# Designing a nanobody against a Thermoprotei Mrr domain

A surface that mixes lysines and arginines with leucines and tyrosines asks a binder to cover nonpolar side chains without burying unpaired charge. That is the problem at this site on a restriction endonuclease type IV Mrr domain-containing protein from Thermoprotei, where helices lie beside a short strand.

Target sequence: MTLARVRYLQKQLIKRYGIIGKVASRYLEAGLSVRIRHPTRLGDAHIIVQGNGNRLVVEVYTSPKPLHPRDVQAVAEKAKLLNSKPVIVIYSGGRLKSRVTKEALEEATRLQVKIKRV

Starting nanobody (VHH): DVQLVESGGGLVQAGGSLRLSCAASGFTISSRDMYWGRQAPGKGREWVSGIDSEDGDTYYASSVKGRFTISRDNAKNTLYLQMNNLKPEDTALYYCATDVNTEVISPNNKLYWGQGTQVTVSS

The two are predicted to dock like this:
Amino acid sequence: MTLARVRYLQKQLIKRYGIIGKVASRYLEAGLSVRIRHPTRLGDAHIIVQGNGNRLVVEVYTSPKPLHPRDVQAVAEKAKLLNSKPVIVIYSGGRLKSRVTKEALEEATRLQVKIKRV
Amino acid sequence: DVQLVESGGGLVQAGGSLRLSCAASGFTISSRDMYWGRQAPGKGREWVSGIDSEDGDTYYASSVKGRFTISRDNAKNTLYLQMNNLKPEDTALYYCATDVNTEVISPNNKLYWGQGTQVTVSS
């Protein structure tokens, strides 16, 4: 049952939410629970991931512009509001080095924001 | 209270057809994703089909695709499973289901299940 149900949920997430849904489906594969586009006073959280005693706010960055320190700060504020750990997932066509400036990486370290690539 | 009551099962010859119904109460069927599952003797429950609450798109396990059709009648608050070209391996107790927690998406999310309706396909 689990494999067919996982496949169903993955297809549904991608259809409803596009790239955000694709990122969320990877957390489903890990057996974690997700909420998509959860509203907050700071704007929607793209993905809230919950399981194994952890709660993550995951923001999917698809812009061709390099990630700016202000983008990192915005995710950290949203995660603080939701009592969660902040994660940025950079979704691009494979050129991750050009997508994150040194300044943004330093800000992520300072604010304990995890940056992942897909 | 969420209640799901399945009906329409029975004994049918291989190659035959059956239409299962699931009467829902305690919620509006169009507000939730709905599923059919089945449990054959000596096996765990198998997810069979689902229907998306928002757009009505339908999904099927590979073992039933092309033979089974899930649908709903929102006015009657009822879910259906049309089963065509039935095979002996389709013999099972068939359940309709919906998620207990509708705010969370998880393959391990707890489900409300009905009591089931028996389908027996003779060779």

All structures and binding changes here are computed predictions, not measurements. Each variant is built on and compared with the template, the best design so far. Numbering is sequential along each chain and follows no antibody scheme.

## 1. I51V+D52E

Predicted affinity after I51V+D52E is sharply reduced, and the starting design remains the template. In CDR2, Asp52 hydrogen-bonds to target Gln12 and forms a salt bridge with target Arg16, while Ile51 only grazes target Tyr8. The variant cannot be placed reliably on the target, so its contacts offer no explanation.

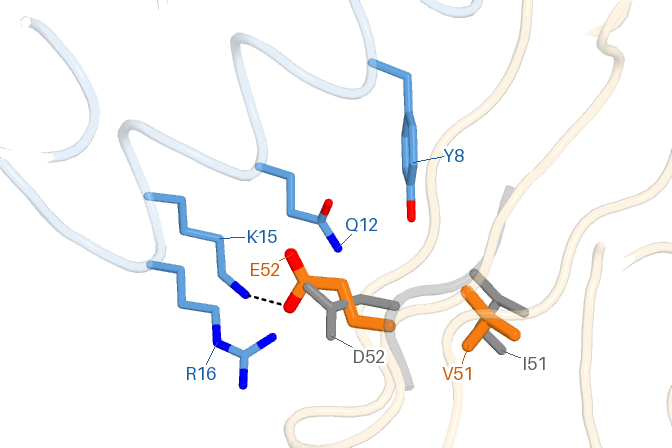
I51V+D52E near target Tyr8, Gln12, Lys15 and Arg16, with old side chains gray, new ones orange and target residues blue. The close-ups each come from a single predicted structure, whose polar contacts are dashed; the text follows the consensus of the predictions, so the two can differ.

## 2. E54L

E54L is likely neutral for binding and is not kept. In CDR2, leucine gives up the glutamate's salt bridge with target Arg16 but still rests against that side chain. This particular charge pair therefore seems dispensable.

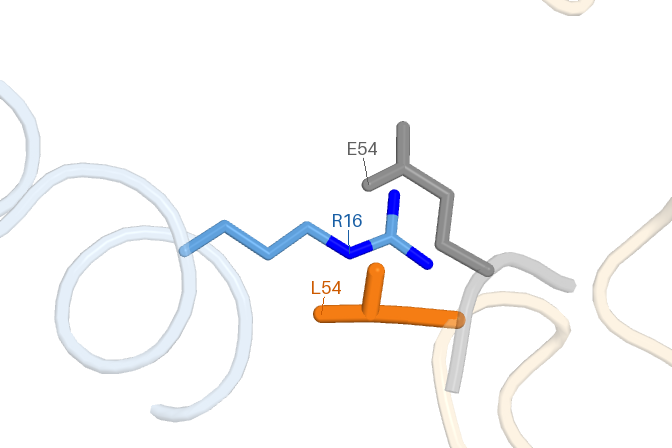
E54L beside target Arg16.

## 3. N108F

With N108F, the nanobody is predicted to be about as tight a partner as before, and the template stays. In CDR3, Asn108 only brushes target Gly31. Phenylalanine reaches target Thr2, but binder Val104 loses contact with target Ser33, and the exchange brings no evident gain.

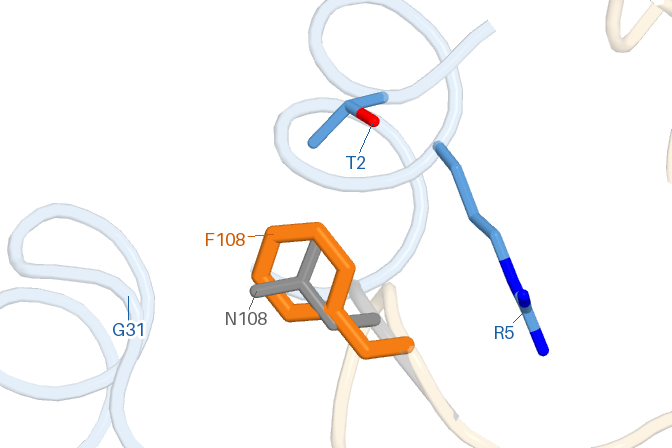
N108F with target Thr2, Arg5 and Gly31.

## 4. Y35Q+I105Y

With Y35Q+I105Y present, the binder's hold is expected to tighten, and this variant becomes the template. In CDR3, Ile105 lies against target Leu9, Leu13, Leu28 and Val34. Tyr105 keeps Leu13 and Val34, including the backbone hydrogen bond to the latter, and trades the other two for target Tyr17 and Ile36. It also hydrogen-bonds to target Arg16.

In CDR1, Gln35 gives up the old ring's packing against target Tyr8 and scarcely reaches target Arg5. An aromatic ring with a polar tip at 105 plausibly suits a nonpolar patch edged by arginine, but neither mutation is tested alone.

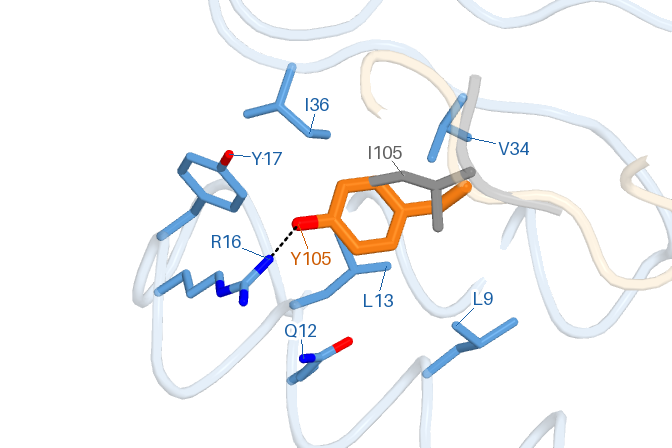
I105Y among target Leu9, Leu13, Arg16, Tyr17, Val34 and Ile36.

## 5. N101D

Predicted affinity improves after N101D, which joins the template. In CDR3, Asn101 hardly meets target Arg35, whereas aspartate forms a salt bridge with it. The two side chains are nearly the same size, so the added charge is the probable cause.

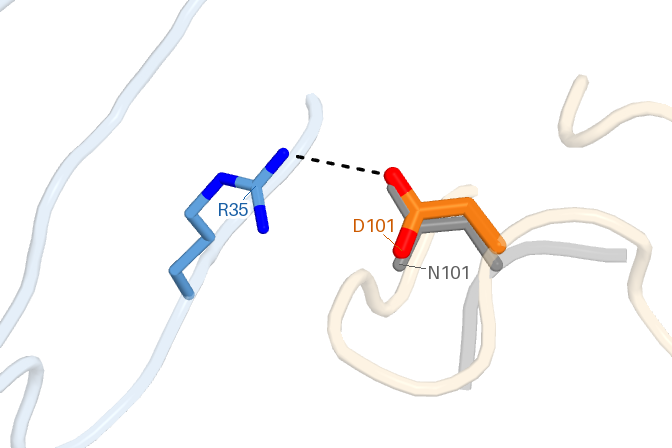
N101D beside target Arg35.

## 6. G50F

G50F is likely very detrimental to binding and is dropped. Gly50 in CDR2 has no persistent target contact, while phenylalanine presses against target Arg5 and Gln12. The ring may crowd polar residues that already have partners on the binder.

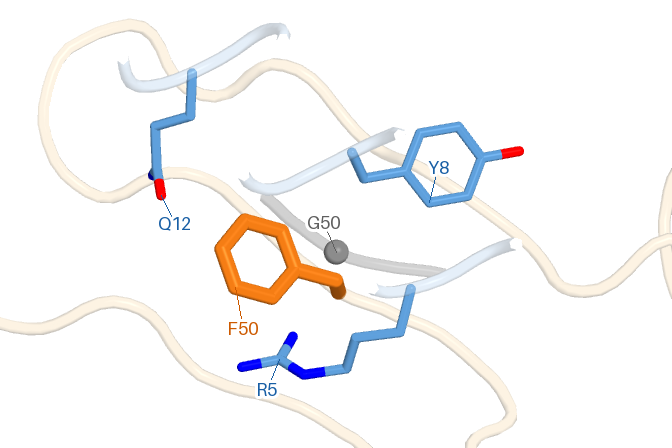
G50F with target Arg5, Tyr8 and Gln12.

## 7. Y59F

Y59F is predicted to make the nanobody a looser partner, so the template keeps Tyr59. Either ring at this CDR2 position lies against target Tyr8 and Lys11, but only tyrosine hydrogen-bonds to target Lys15. The missing hydroxyl probably accounts for the loss.

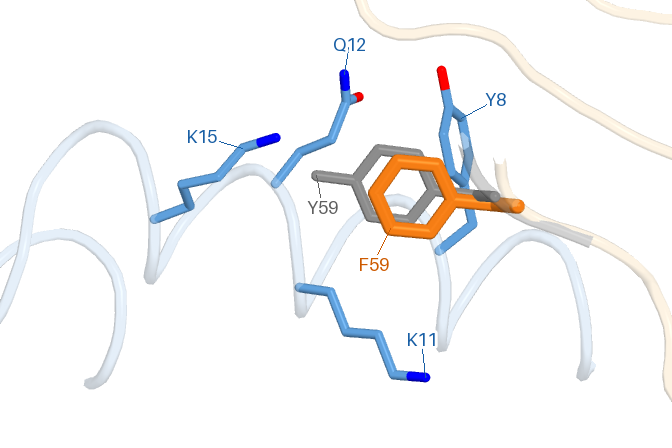
Y59F with target Tyr8, Lys11, Gln12 and Lys15.

## 8. Q35Y+Y105I

With Q35Y+Y105I, the modelled hold loosens greatly, and the reversion is discarded. Binder Tyr35 again meets target Tyr8, but the hydrogen bond that Gln35 now makes to target Arg5 is gone. Ile105 returns to target Leu9 and Leu28, leaving Arg16, Tyr17 and Ile36. This supports the Gln35 and Tyr105 pair without separating their roles.

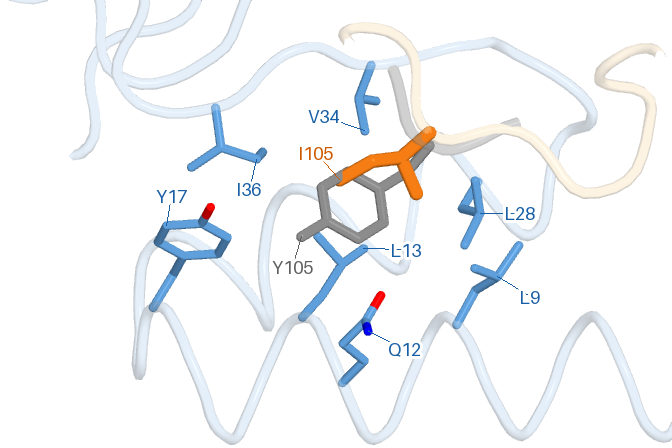
Y105I among target Leu9, Leu13, Tyr17, Leu28, Val34 and Ile36.

## 9. V104Y+S106E

Computed affinity falls steeply after V104Y+S106E, and neither is kept. In CDR3, Val104 touches target Arg35, and tyrosine extends this to target Ser33 and Val34. Glu106 retains the serine's hydrogen bonds to target Arg5 and Ser33 but no longer nestles against Ser33. Contacts mostly increase, so they do not readily explain the drop.

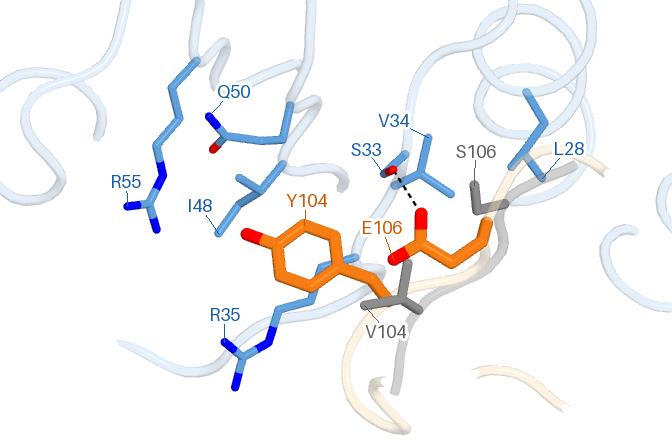
V104Y+S106E near target Leu28, Ser33, Val34 and Arg35.

## 10. E103Q+Y105T

E103Q+Y105T is predicted to harm binding severely, leaving the template unchanged. In CDR3, Gln103 loses the glutamate's salt bridge with target Arg35. Thr105 keeps the backbone bond to target Val34 and touches nearby leucines, but lacks the tyrosine's reach to target Arg16, Tyr17 and Ile36. Either loss could contribute.

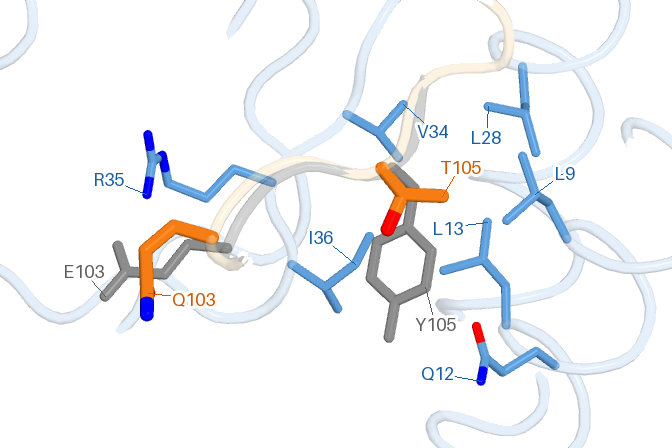
E103Q+Y105T with target Leu9, Leu13, Leu28, Val34 and Arg35.

## 11. E54R+N109G

E54R+N109G yields a tighter predicted partner, and both mutations enter the template. Binder Arg54 still lies against target Arg16, now with like charges close together in place of a salt bridge, and gains a hydrogen bond to target Tyr17. In CDR3, Gly109 loses the asparagine's faint contact with target Arg5. The new bond may outweigh the repulsion, or glycine may relax the loop.

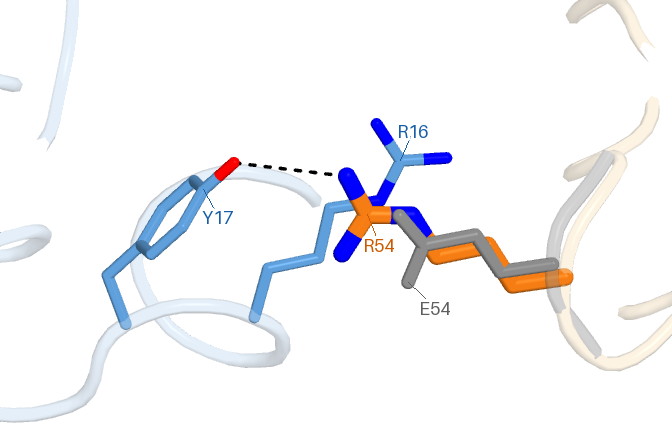
E54R beside target Arg16 and Tyr17.

## 12. D57Y+S106L

Given D57Y+S106L, the hold is expected to loosen markedly, and the pair is set aside. In CDR2, Tyr57 replaces the aspartate's salt bridge to target Lys15 with packing, and binder Asp52 and Tyr59 also lose their polar links to that lysine. Leu106 loses the serine's hydrogen bond to target Ser33. Both mutations remove polar pairing, a plausible cost.

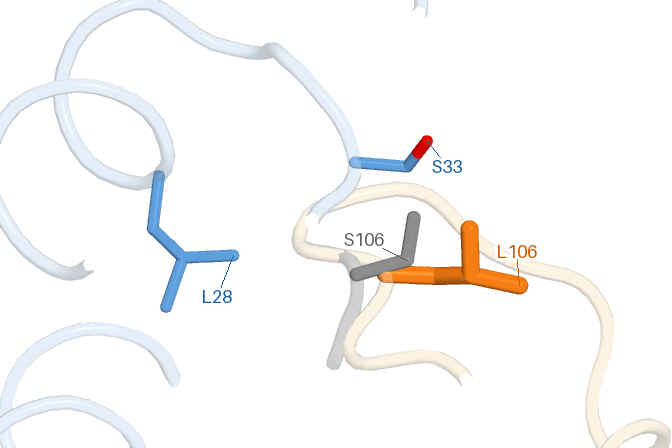
S106L near target Leu28 and Ser33.

## 13. R54Q+D101Q

Predicted affinity is much reduced after R54Q+D101Q, so the template stands. Binder Gln54 loses the hydrogen bond to target Tyr17 and only skims Arg16, while Gln101 loses the salt bridge to target Arg35. The latter agrees with the benefit of N101D, although each mutation's share is unknown.

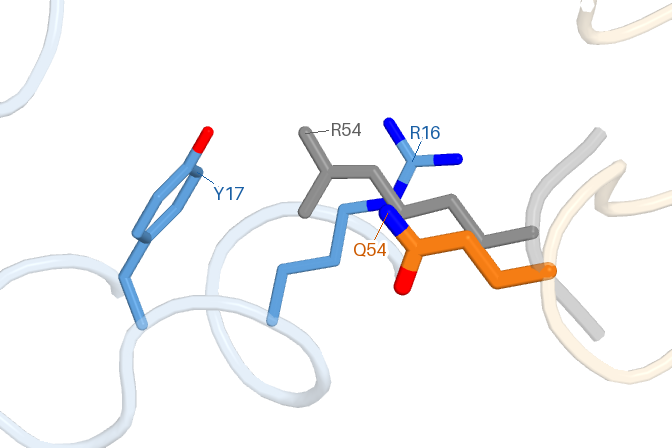
R54Q beside target Arg16 and Tyr17.

## 14. S106W

S106W is likely detrimental to binding and is not adopted. Tryptophan preserves the backbone hydrogen bond to target Arg5 and still touches target Ser33, but no longer hydrogen-bonds to it. Small size may matter too, since Glu106 keeps that bond in a double mutant that also fares poorly.

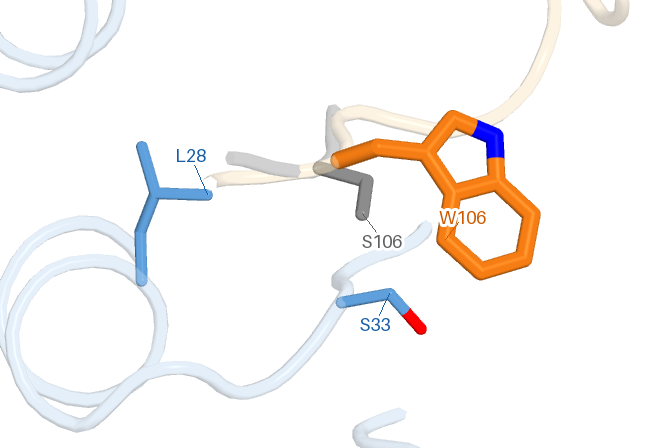
S106W near target Leu28 and Ser33.

## 15. D57E+P107W

D57E+P107W makes a far looser partner in the prediction and is rejected. Binder Glu57 keeps its charge but loses the salt bridge to target Lys15. In CDR3, Pro107 sits against target Leu28 and Gly31, whereas tryptophan meets target Lys114. The binder shifts, and its Tyr105 leaves target Ile36, perhaps because the large ring cannot fit where proline sits.

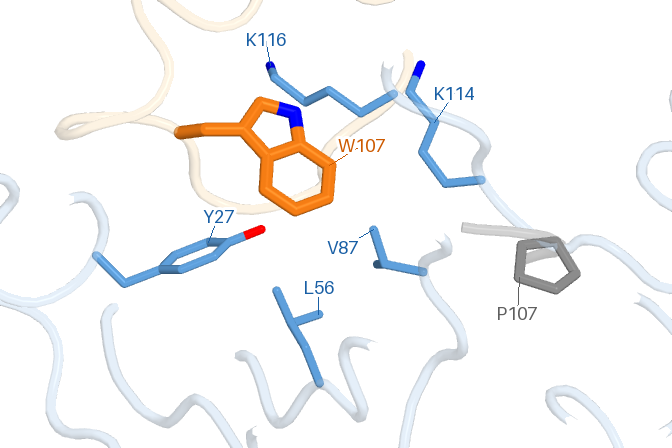
P107W, with the old binder laid onto the new pose, near target Tyr27, Leu56, Val87, Lys114 and Lys116.

## 16. D33Y

With D33Y, the computed hold weakens greatly, so Asp33 stays. This CDR1 aspartate hydrogen-bonds to target Gln12 and forms a salt bridge with target Arg16. Tyrosine trades both for packing against target Tyr8, and binder Gln35 and Asp52 lose their links to target Arg5 and Lys15, respectively. Ring packing apparently cannot replace this polar network.

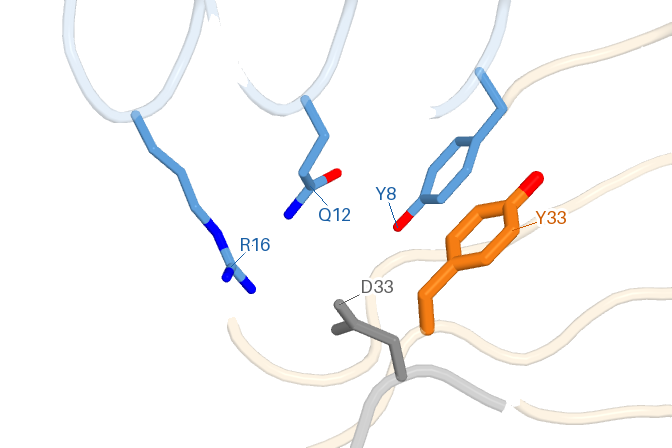
D33Y with target Tyr8, Gln12 and Arg16.

## 17. D33Q+R54I

Modelled affinity drops sharply after D33Q+R54I, and neither is carried forward. Binder Gln33 loses the bonds to target Gln12 and Arg16, while Ile54 loses the bond to target Tyr17 and hardly reaches Arg16. Binder Asp52 also lets go of target Gln12. The result fits a need for an acid at 33, though position 54 may contribute.

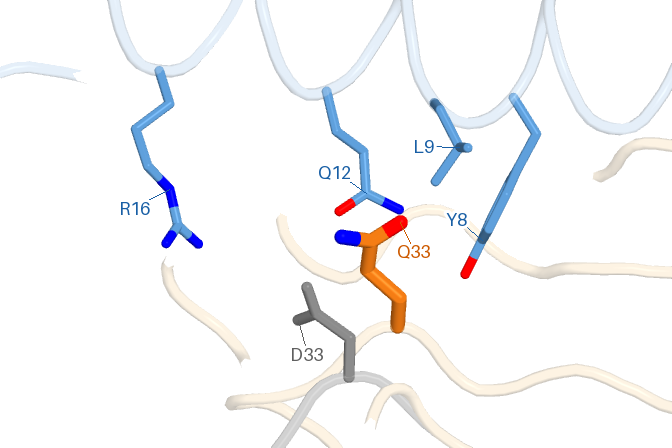
D33Q with target Tyr8, Leu9, Gln12 and Arg16.

## 18. D33E+Y59F

D33E+Y59F is expected to impair binding, and the template is retained. Binder Glu33 preserves the aspartate's bonds to target Gln12 and Arg16, while Phe59 again loses the hydrogen bond to target Lys15. Y59F is unfavorable alone in variant 7, so it may suffice to explain this result.

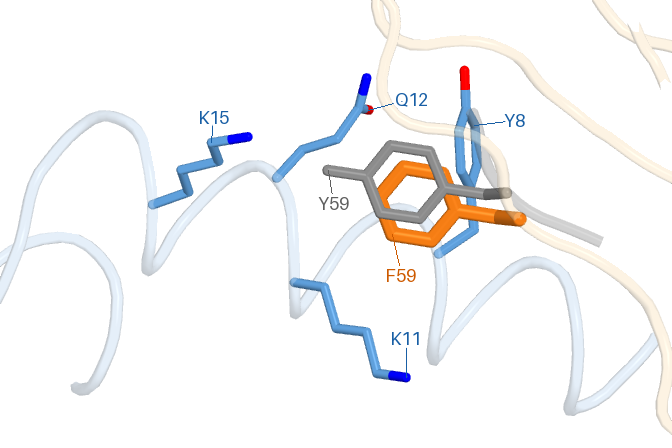
Y59F near target Tyr8, Lys11, Gln12 and Lys15.

## What this target wants from a binder

The best design is variant 11, which carries Y35Q+E54R+N101D+I105Y+N109G. It is predicted to bind far better than the start, with a confidently modelled interface.

Final sequence: DVQLVESGGGLVQAGGSLRLSCAASGFTISSRDMQWGRQAPGKGREWVSGIDSRDGDTYYASSVKGRFTISRDNAKNTLYLQMNNLKPEDTALYYCATDVDTEVYSPNGKLYWGQGTQVTVSS

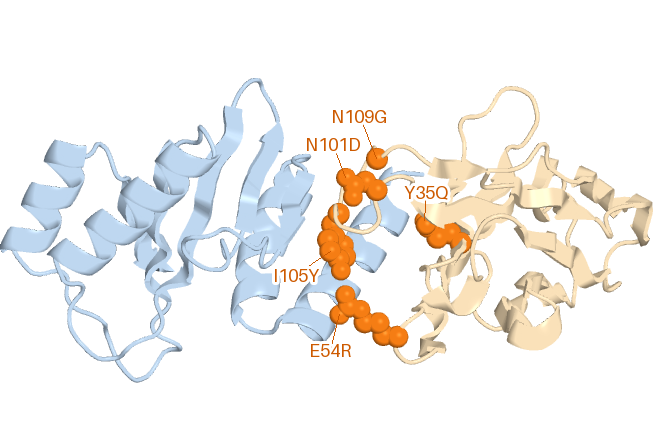
The whole final complex, with the target pale blue, the binder pale orange and side chains that differ from the start as orange spheres.

The predictions favor acids facing the target's basic residues. Binder Asp33 and Asp52 engage target Arg16 along with Gln12, and binder Asp52, Asp55 and Asp57 surround target Lys15. In CDR3, Asp99 pairs with target Arg5, and Asp101 and Glu103 with target Arg35. Position 54 needs no acid, and arginine there is favored together with Gly109.

For packing, they favor binder Tyr105 on the patch formed by target Leu13, Tyr17, Val34 and Ile36, in combination with binder Gln35. They also favor a hydroxyl-bearing ring at 59 and compact Ser106 and Pro107. Framework Trp47, never varied, covers target Ala4, Arg5 and Tyr8.

The predictions disfavor bulky rings at binder positions 33, 50 and 106, and possibly at 104 and 107. Lengthening Asp52 or Asp57 also looks risky, though each is tried only alongside another mutation. Added contact is generally a poor trade here when it costs an established polar pairing.